Tuning a minibinder against a DUF4177 domain-containing protein

The starting design is an 88-residue minibinder that sits along a beta sheet of its target, a DUF4177 domain-containing protein.

Target sequence: MFEYKMVQIPPNIAVQMKAHKGNEAAAYLEGVVNEHASDGWEFQRVDSIGVDVQPGCFDALSGKKAERNSYYVITFRKEK

Starting design: DIIVIRDKKRGMEVIRDGNIIEIIDKRLGVTAVMKKSPKDGEWSAIRHAPESMDDEDEIIAAGLAIIKYVFAKLNIKPFDPNQDIKNQ

In silico complex, binder last:
Amino acid sequence: MFEYKMVQIPPNIAVQMKAHKGNEAAAYLEGVVNEHASDGWEFQRVDSIGVDVQPGCFDALSGKKAERNSYYVITFRKEK
Amino acid sequence: DIIVIRDKKRGMEVIRDGNIIEIIDKRLGVTAVMKKSPKDGEWSAIRHAPESMDDEDEIIAAGLAIIKYVFAKLNIKPFDPNQDIKNQ
Repeated sequence: MFEYKMVQIPPNIAVQMKAHKGNEAAAYLEGVVNEHASDGWEFQRVDSIGVDVQPGCFDALSGKKAERNSYYVITFRKEK
Repeated sequence: DIIVIRDKKRGMEVIRDGNIIEIIDKRLGVTAVMKKSPKDGEWSAIRHAPESMDDEDEIIAAGLAIIKYVFAKLNIKPFDPNQDIKNQ
């Protein structure tokens, strides 16, 4: 049986992960993973989720849909 | 300030007390606790996997759905350390 812990990644780190250019993103992830490992939490994966902040809050801009917040989440598990 | 959301259609109850959010998802039989770290302002969530869910992908998807619901309902914006951390 496992417990699961999910941690939101700060937006400036998430931007660097998306761009594949950030030494800061790699250092941040290593630090978080190692800190959680010392408390028995095993890193599993990183996921992205999109959250609409305001219903109907998008202009008909050319191209893609209206803006929404993107959250990146690290998932850990710990055996019980 | 305590914020209470009871969503009968979704079967979900959310109680926020400052930096702690307690969630009960009655449809999935899951309880979760979300906390905002006082150190760096990051939100984290811990939940028990119900015995009826063995598939890790399903367990993770359910957790992400809960987080997505809570962030939308409470209008929680992603933490930005350059804007949200004043001083050390």

Binder strand 5 extends that sheet, with W43, A45 and R47 making backbone hydrogen bonds to target Q8, M6 and Y4. Binder helix 1 lies across the sheet's face, and the loop after it reaches target P10, P11 and Y71. All structures and outcomes here are computed, and none has been checked by experiment. Every mutation is in the binder, and each round builds on, and is compared with, the best design so far.

Round 1. E42->R + A45->V + F79->I. Strand residue E42 touches target P10 and Y28, A45 pairs with target M6, and loop residue F79 rests on target P10. Predicted binding is about the same. R42 still hydrogen-bonds to target Y28 and V45 keeps the pairing, while I79 only grazes the target. Position 42 seems to accept either charge.

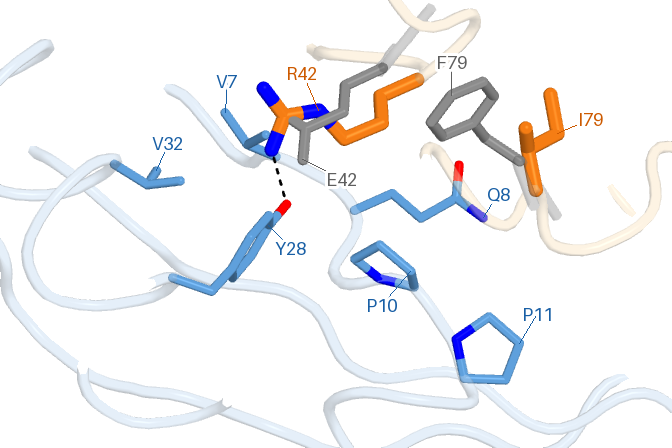
E42->R and F79->I near target P10, P11 and Y28, with old side chains gray, new ones orange and target residues blue. Only one of the repeated predictions is pictured each time, with dashes for its possible hydrogen bonds; some don't hold up in repeat predictions, and the text doesn't count them.

Round 2. F79->Y + D80->E. These loop residues touch target P10 and skim P11, respectively. The modelled interface holds level. Y79 shifts to target P11 and V15, and E80 finds no steady partner. Gains and losses elsewhere may cancel out.

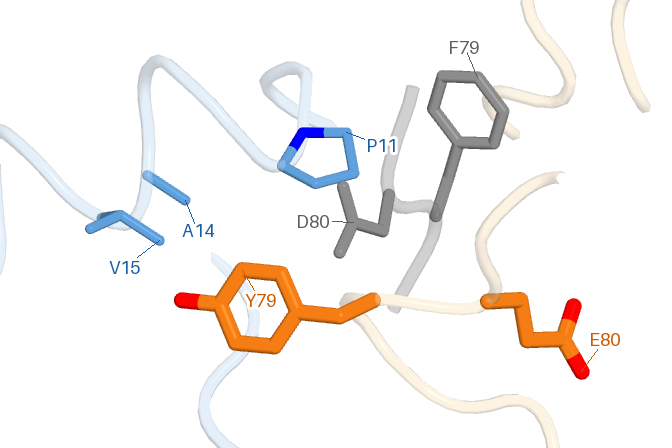
F79->Y and D80->E near target P11, A14 and V15, with the old binder overlaid on the new pose.

Round 3. F71->D + P78->Y. Helix residue F71 covers target V51 and Y71, while loop residue P78 nestles against target P11, N69 and Y71. The variant is predicted to bind more weakly and has no reliable pose. A carboxylate on a hydrophobic patch could be costly, as could losing proline's rigidity.

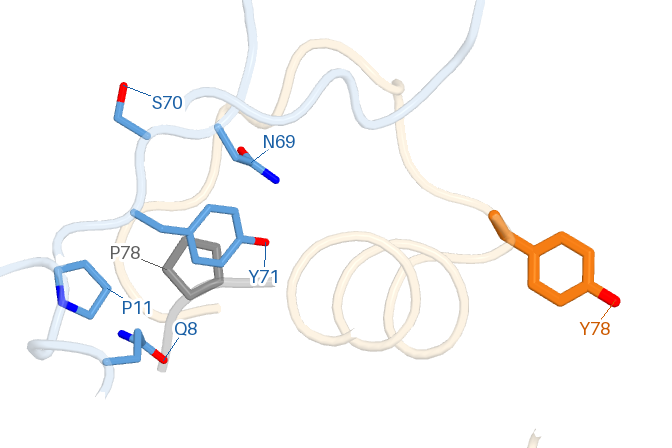
P78->Y overlaid on the earlier pose, beside target P11, N69 and Y71.

Round 4. E56->K + I59->T. Both helix residues contact target Y4, and E56 forms a salt bridge with target R77. The pair is predicted to impair binding, leaving the binder's placement uncertain. Lysine may repel the arginine, and threonine offers the tyrosine less nonpolar surface.

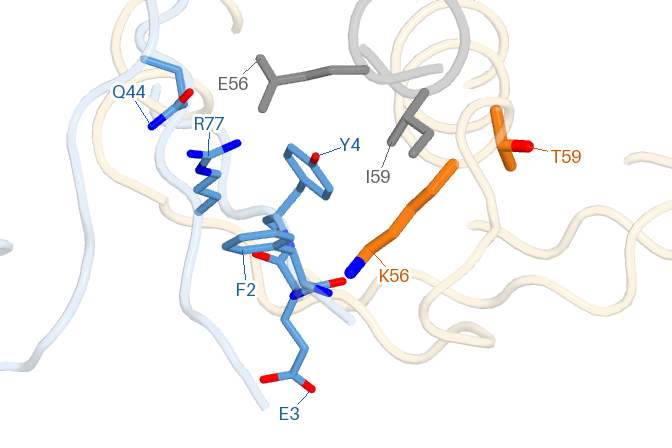
E56->K and I59->T overlaid on the earlier pose, near target Y4 and R77.

Round 5. S44->N + F79->W. Strand residue S44 sits against target V7, and F79 against target P10. Predicted binding hardly moves. N44 keeps its contact and W79 moves to target P11. Hydrogen bonds to target Y28 and Q8 disappear, and the contacts do not explain why that costs so little.

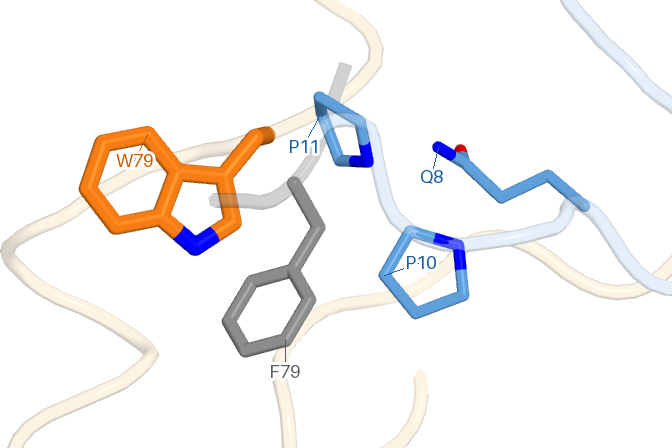
F79->W beside target Q8, P10 and P11.

Round 6. A49->S + I60->F + P78->S. Loop residue A49 brushes target F2, helix residue I60 fits among target Y4, M6, R45 and T75, and P78 meets target P11, N69 and Y71. The modelled interface deteriorates sharply, with no dependable pose. Phenylalanine may be too bulky at 60, though either serine could contribute.

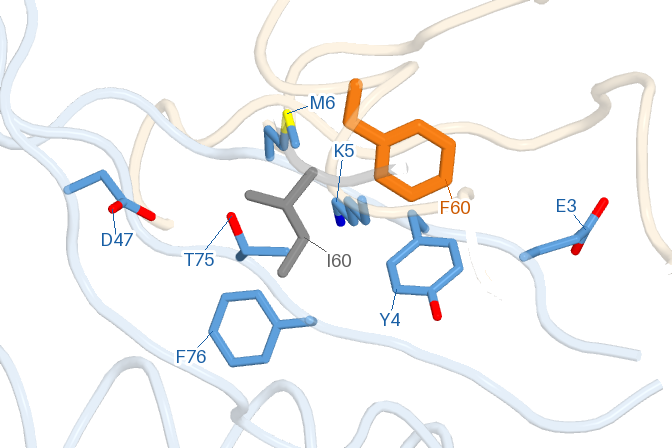
I60->F overlaid on the earlier pose, among target Y4, M6 and T75.

Round 7. I59->D + P78->F + F79->V. I59 leans on target Y4, and the loop pair spans target P10, P11, N69 and Y71. This combination is predicted to bind worse, and its contacts cannot be trusted. A charge beside target Y4 or a reshaped loop could be responsible.

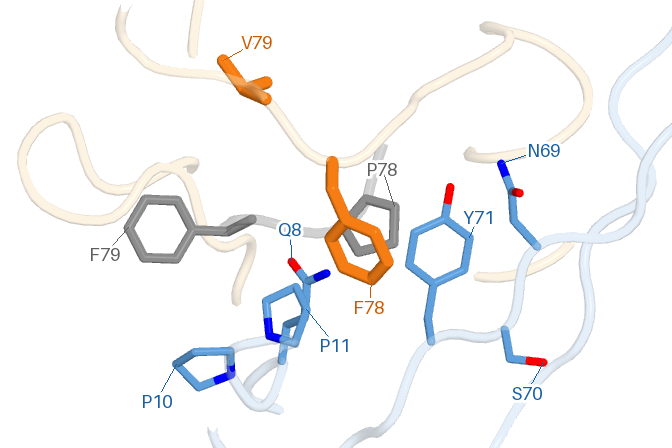
P78->F and F79->V near target P10, P11, N69 and Y71.

Round 8. A45->V + E56->L + D57->L. A45 pairs with target M6, while E56 and D57 form salt bridges with target R77 and R45. The variant is predicted to bind far more weakly, and no clear pose emerges. Since V45 is tolerated in round 1, the likelier cause is leaving both arginines without their acidic partners.

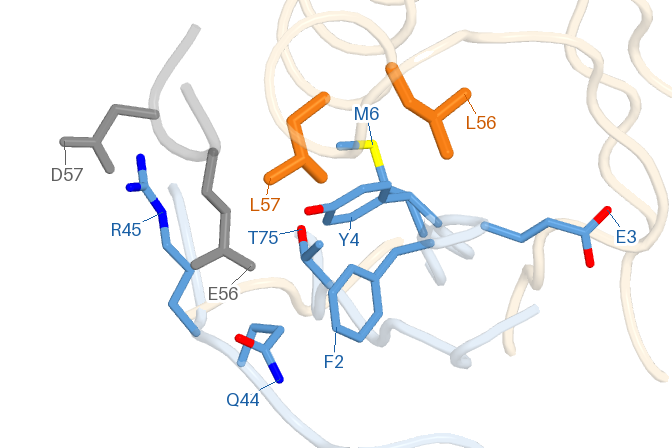
E56->L and D57->L overlaid on the earlier pose, near target Y4, Q44 and R45.

Round 9. I46->L + E51->L + F71->K. Strand residue I46 touches target K5, loop residue E51 has no regular partner, and F71 covers target V51 and Y71. These mutations are predicted to impair binding severely, and the pose is unresolved. As in round 3, a charge at binder position 71 is a suspect, but neither round isolates it.

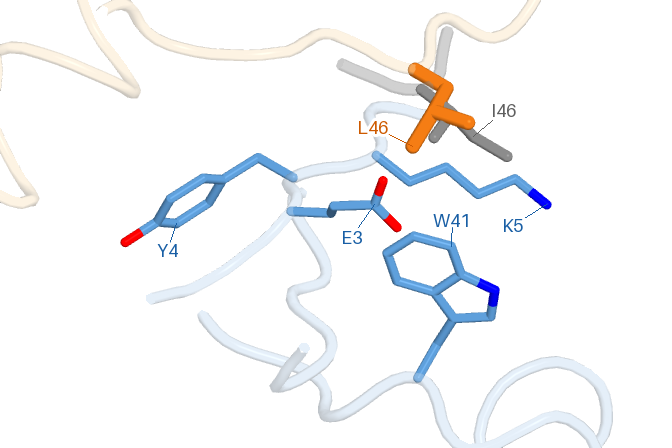
I46->L beside target E3, K5 and W41.

Round 10. I60->M + K68->F. On the helix, I60 contacts target Y4, M6, R45 and T75, while K68 just reaches target I49, G50 and V51. The result is predicted to bind much worse, without a credible pose. Together with round 6, this suggests that position 60 needs isoleucine's compact, branched shape, although F68 may share the blame.

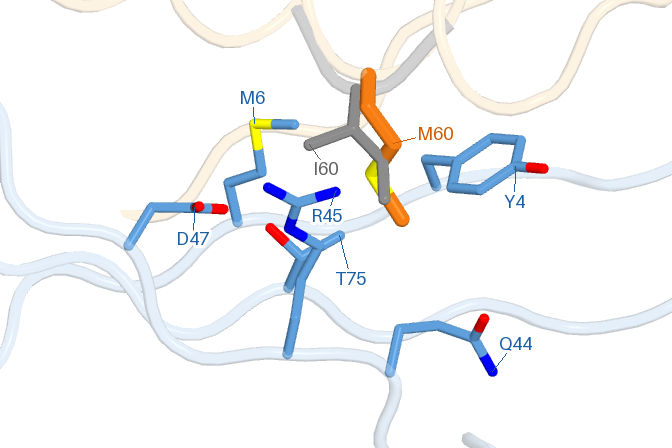
I60->M among target Y4, M6, R45 and T75.

Round 11. E42->F + E51->R + N75->R. E42 contacts target P10 and Y28; in the loops, E51 lacks a steady contact and N75 skims target V53. Computed binding is essentially unchanged. F42 stays on target P10, and binder K77 gains a salt bridge to target E67. Both new arginines remain peripheral, which may explain the lack of effect.

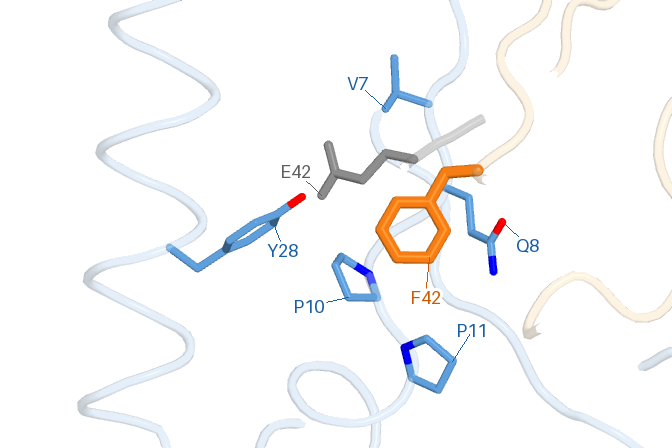
E42->F near target Q8, P10 and Y28.

Round 12. R47->I + F79->P. R47 pairs with the backbone of target Y4, and F79 rests on target P10. The modelled interface improves, and both mutations are carried forward. I47 keeps the pairing, P79 takes over target P11 from P78, and E42 switches its hydrogen bond from target Y28 to Q8. Beta-branched isoleucine suits a strand and proline may stiffen the loop, so either could help.

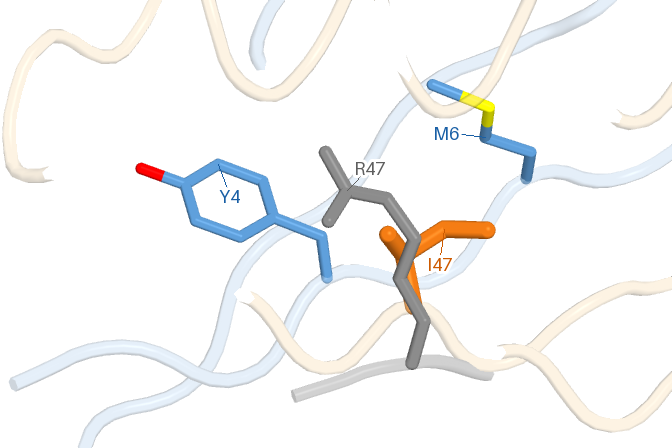
R47->I beside target Y4 and M6.

Round 13. E42->Y + E56->M. E42 now contacts target Q8 and P10, and E56 contacts target Y4, Q44 and R77. Predicted binding matches the best design so far, so neither mutation is kept. Y42 adds target P11. M56 loses the hydrogen bond and salt bridge but lies against the same residues, so packing may compensate.

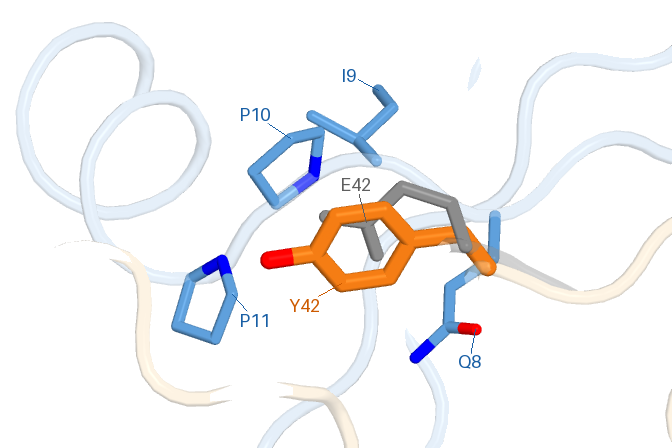
Y42 replacing E42, next to target Q8, P10 and P11.

Round 14. A45->V + F71->L. A45 pairs with target M6, and F71 lies on target V51 and Y71. The modelled interface is about as good as before, and the pair is not retained. Those contacts all persist, suggesting that binder position 71 can use a hydrophobic side chain without a ring.

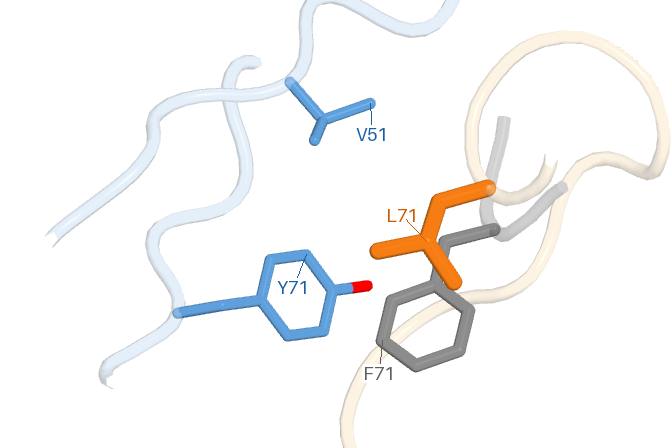
F71->L against target V51 and Y71.

Round 15. E42->L + I67->L + A72->M. E42 touches target Q8 and P10; on the helix, I67 meets target M6 and I49, and A72 scarcely reaches target V51, D52 and V53. The variant is predicted to bind more tightly and becomes the best design so far. Both leucines keep those packing partners, and M72 settles on target V51 as F71 leaves it. Binder K68 and P81 gain target I49 and N12, while contacts with target E3 and V73 drop away. Better hydrophobic coverage is a plausible reason, but no single mutation can take the credit.

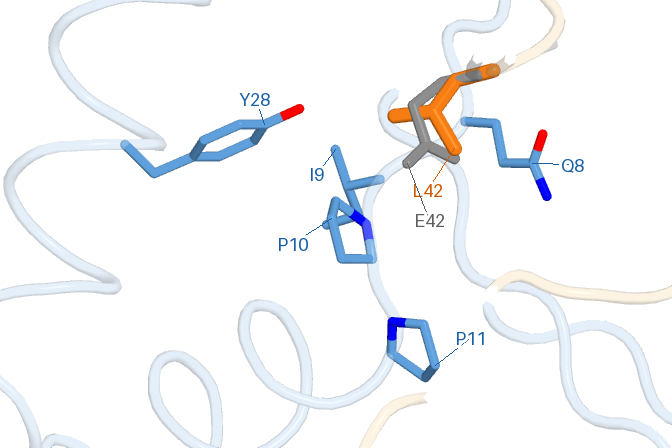
E42->L near target Q8, P10 and Y28.

Round 16. E56->W + I76->M. E56 bonds to target Y4 and R77, and the backbone of loop residue I76 hydrogen-bonds to target Y71. This pair is predicted to bind worse and is dropped. M76 preserves the backbone bond, whereas W56 lies on target Y4 and R45 without glutamate's polar contacts. Since methionine is tolerated at 56, tryptophan's bulk or its failure to engage target R77 seems a likelier cause than lost charge alone.

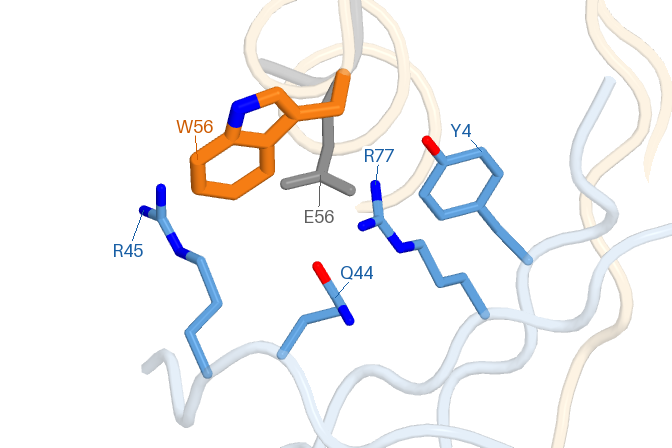
E56->W among target Y4, Q44, R45 and R77.

The best design overall comes from round 15. It carries E42->L + R47->I + I67->L + A72->M + F79->P and is predicted to bind far more tightly than the start.

Final design: DIIVIRDKKRGMEVIRDGNIIEIIDKRLGVTAVMKKSPKDGLWSAIIHAPESMDDEDEIIAAGLAILKYVFMKLNIKPPDPNQDIKNQ

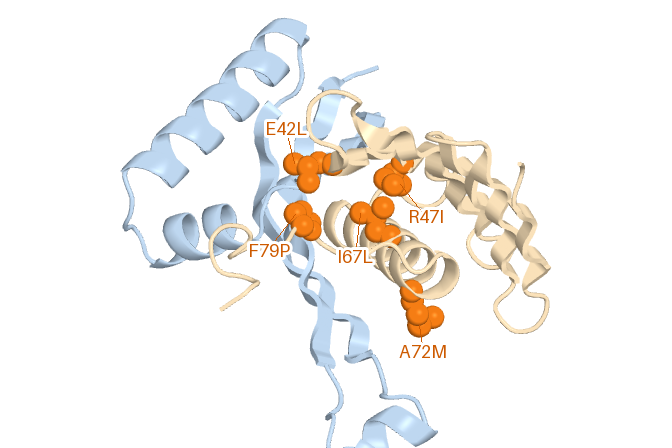
The final complex, with the target pale blue, the binder pale orange and side chains that differ from the start as orange spheres.

The predictions favor a binder strand that pairs with target Q8, M6 and Y4 through positions 43, 45 and 47, with isoleucine at 47 in the best design. On the helix, they favor isoleucines at 59 and 60 around target Y4 and M6, leucines at 64 and 67 over target M6 and I49, and nonpolar residues at 71 and 72 against target Y71 and V51. Acids at 56 and 57 suit target R77 and R45, though methionine can serve at 56. Prolines at 78 and 79 fit against target N69, Y71 and P11, while positions 42 and 79 tolerate considerable variety.

The changes to avoid are inferred from combined mutations, so each is tentative. Predicted binding falls in variants that replace I60 or P78, make 59 polar, put a charge at 71, place lysine or tryptophan at 56, or remove the acids at 56 and 57 together.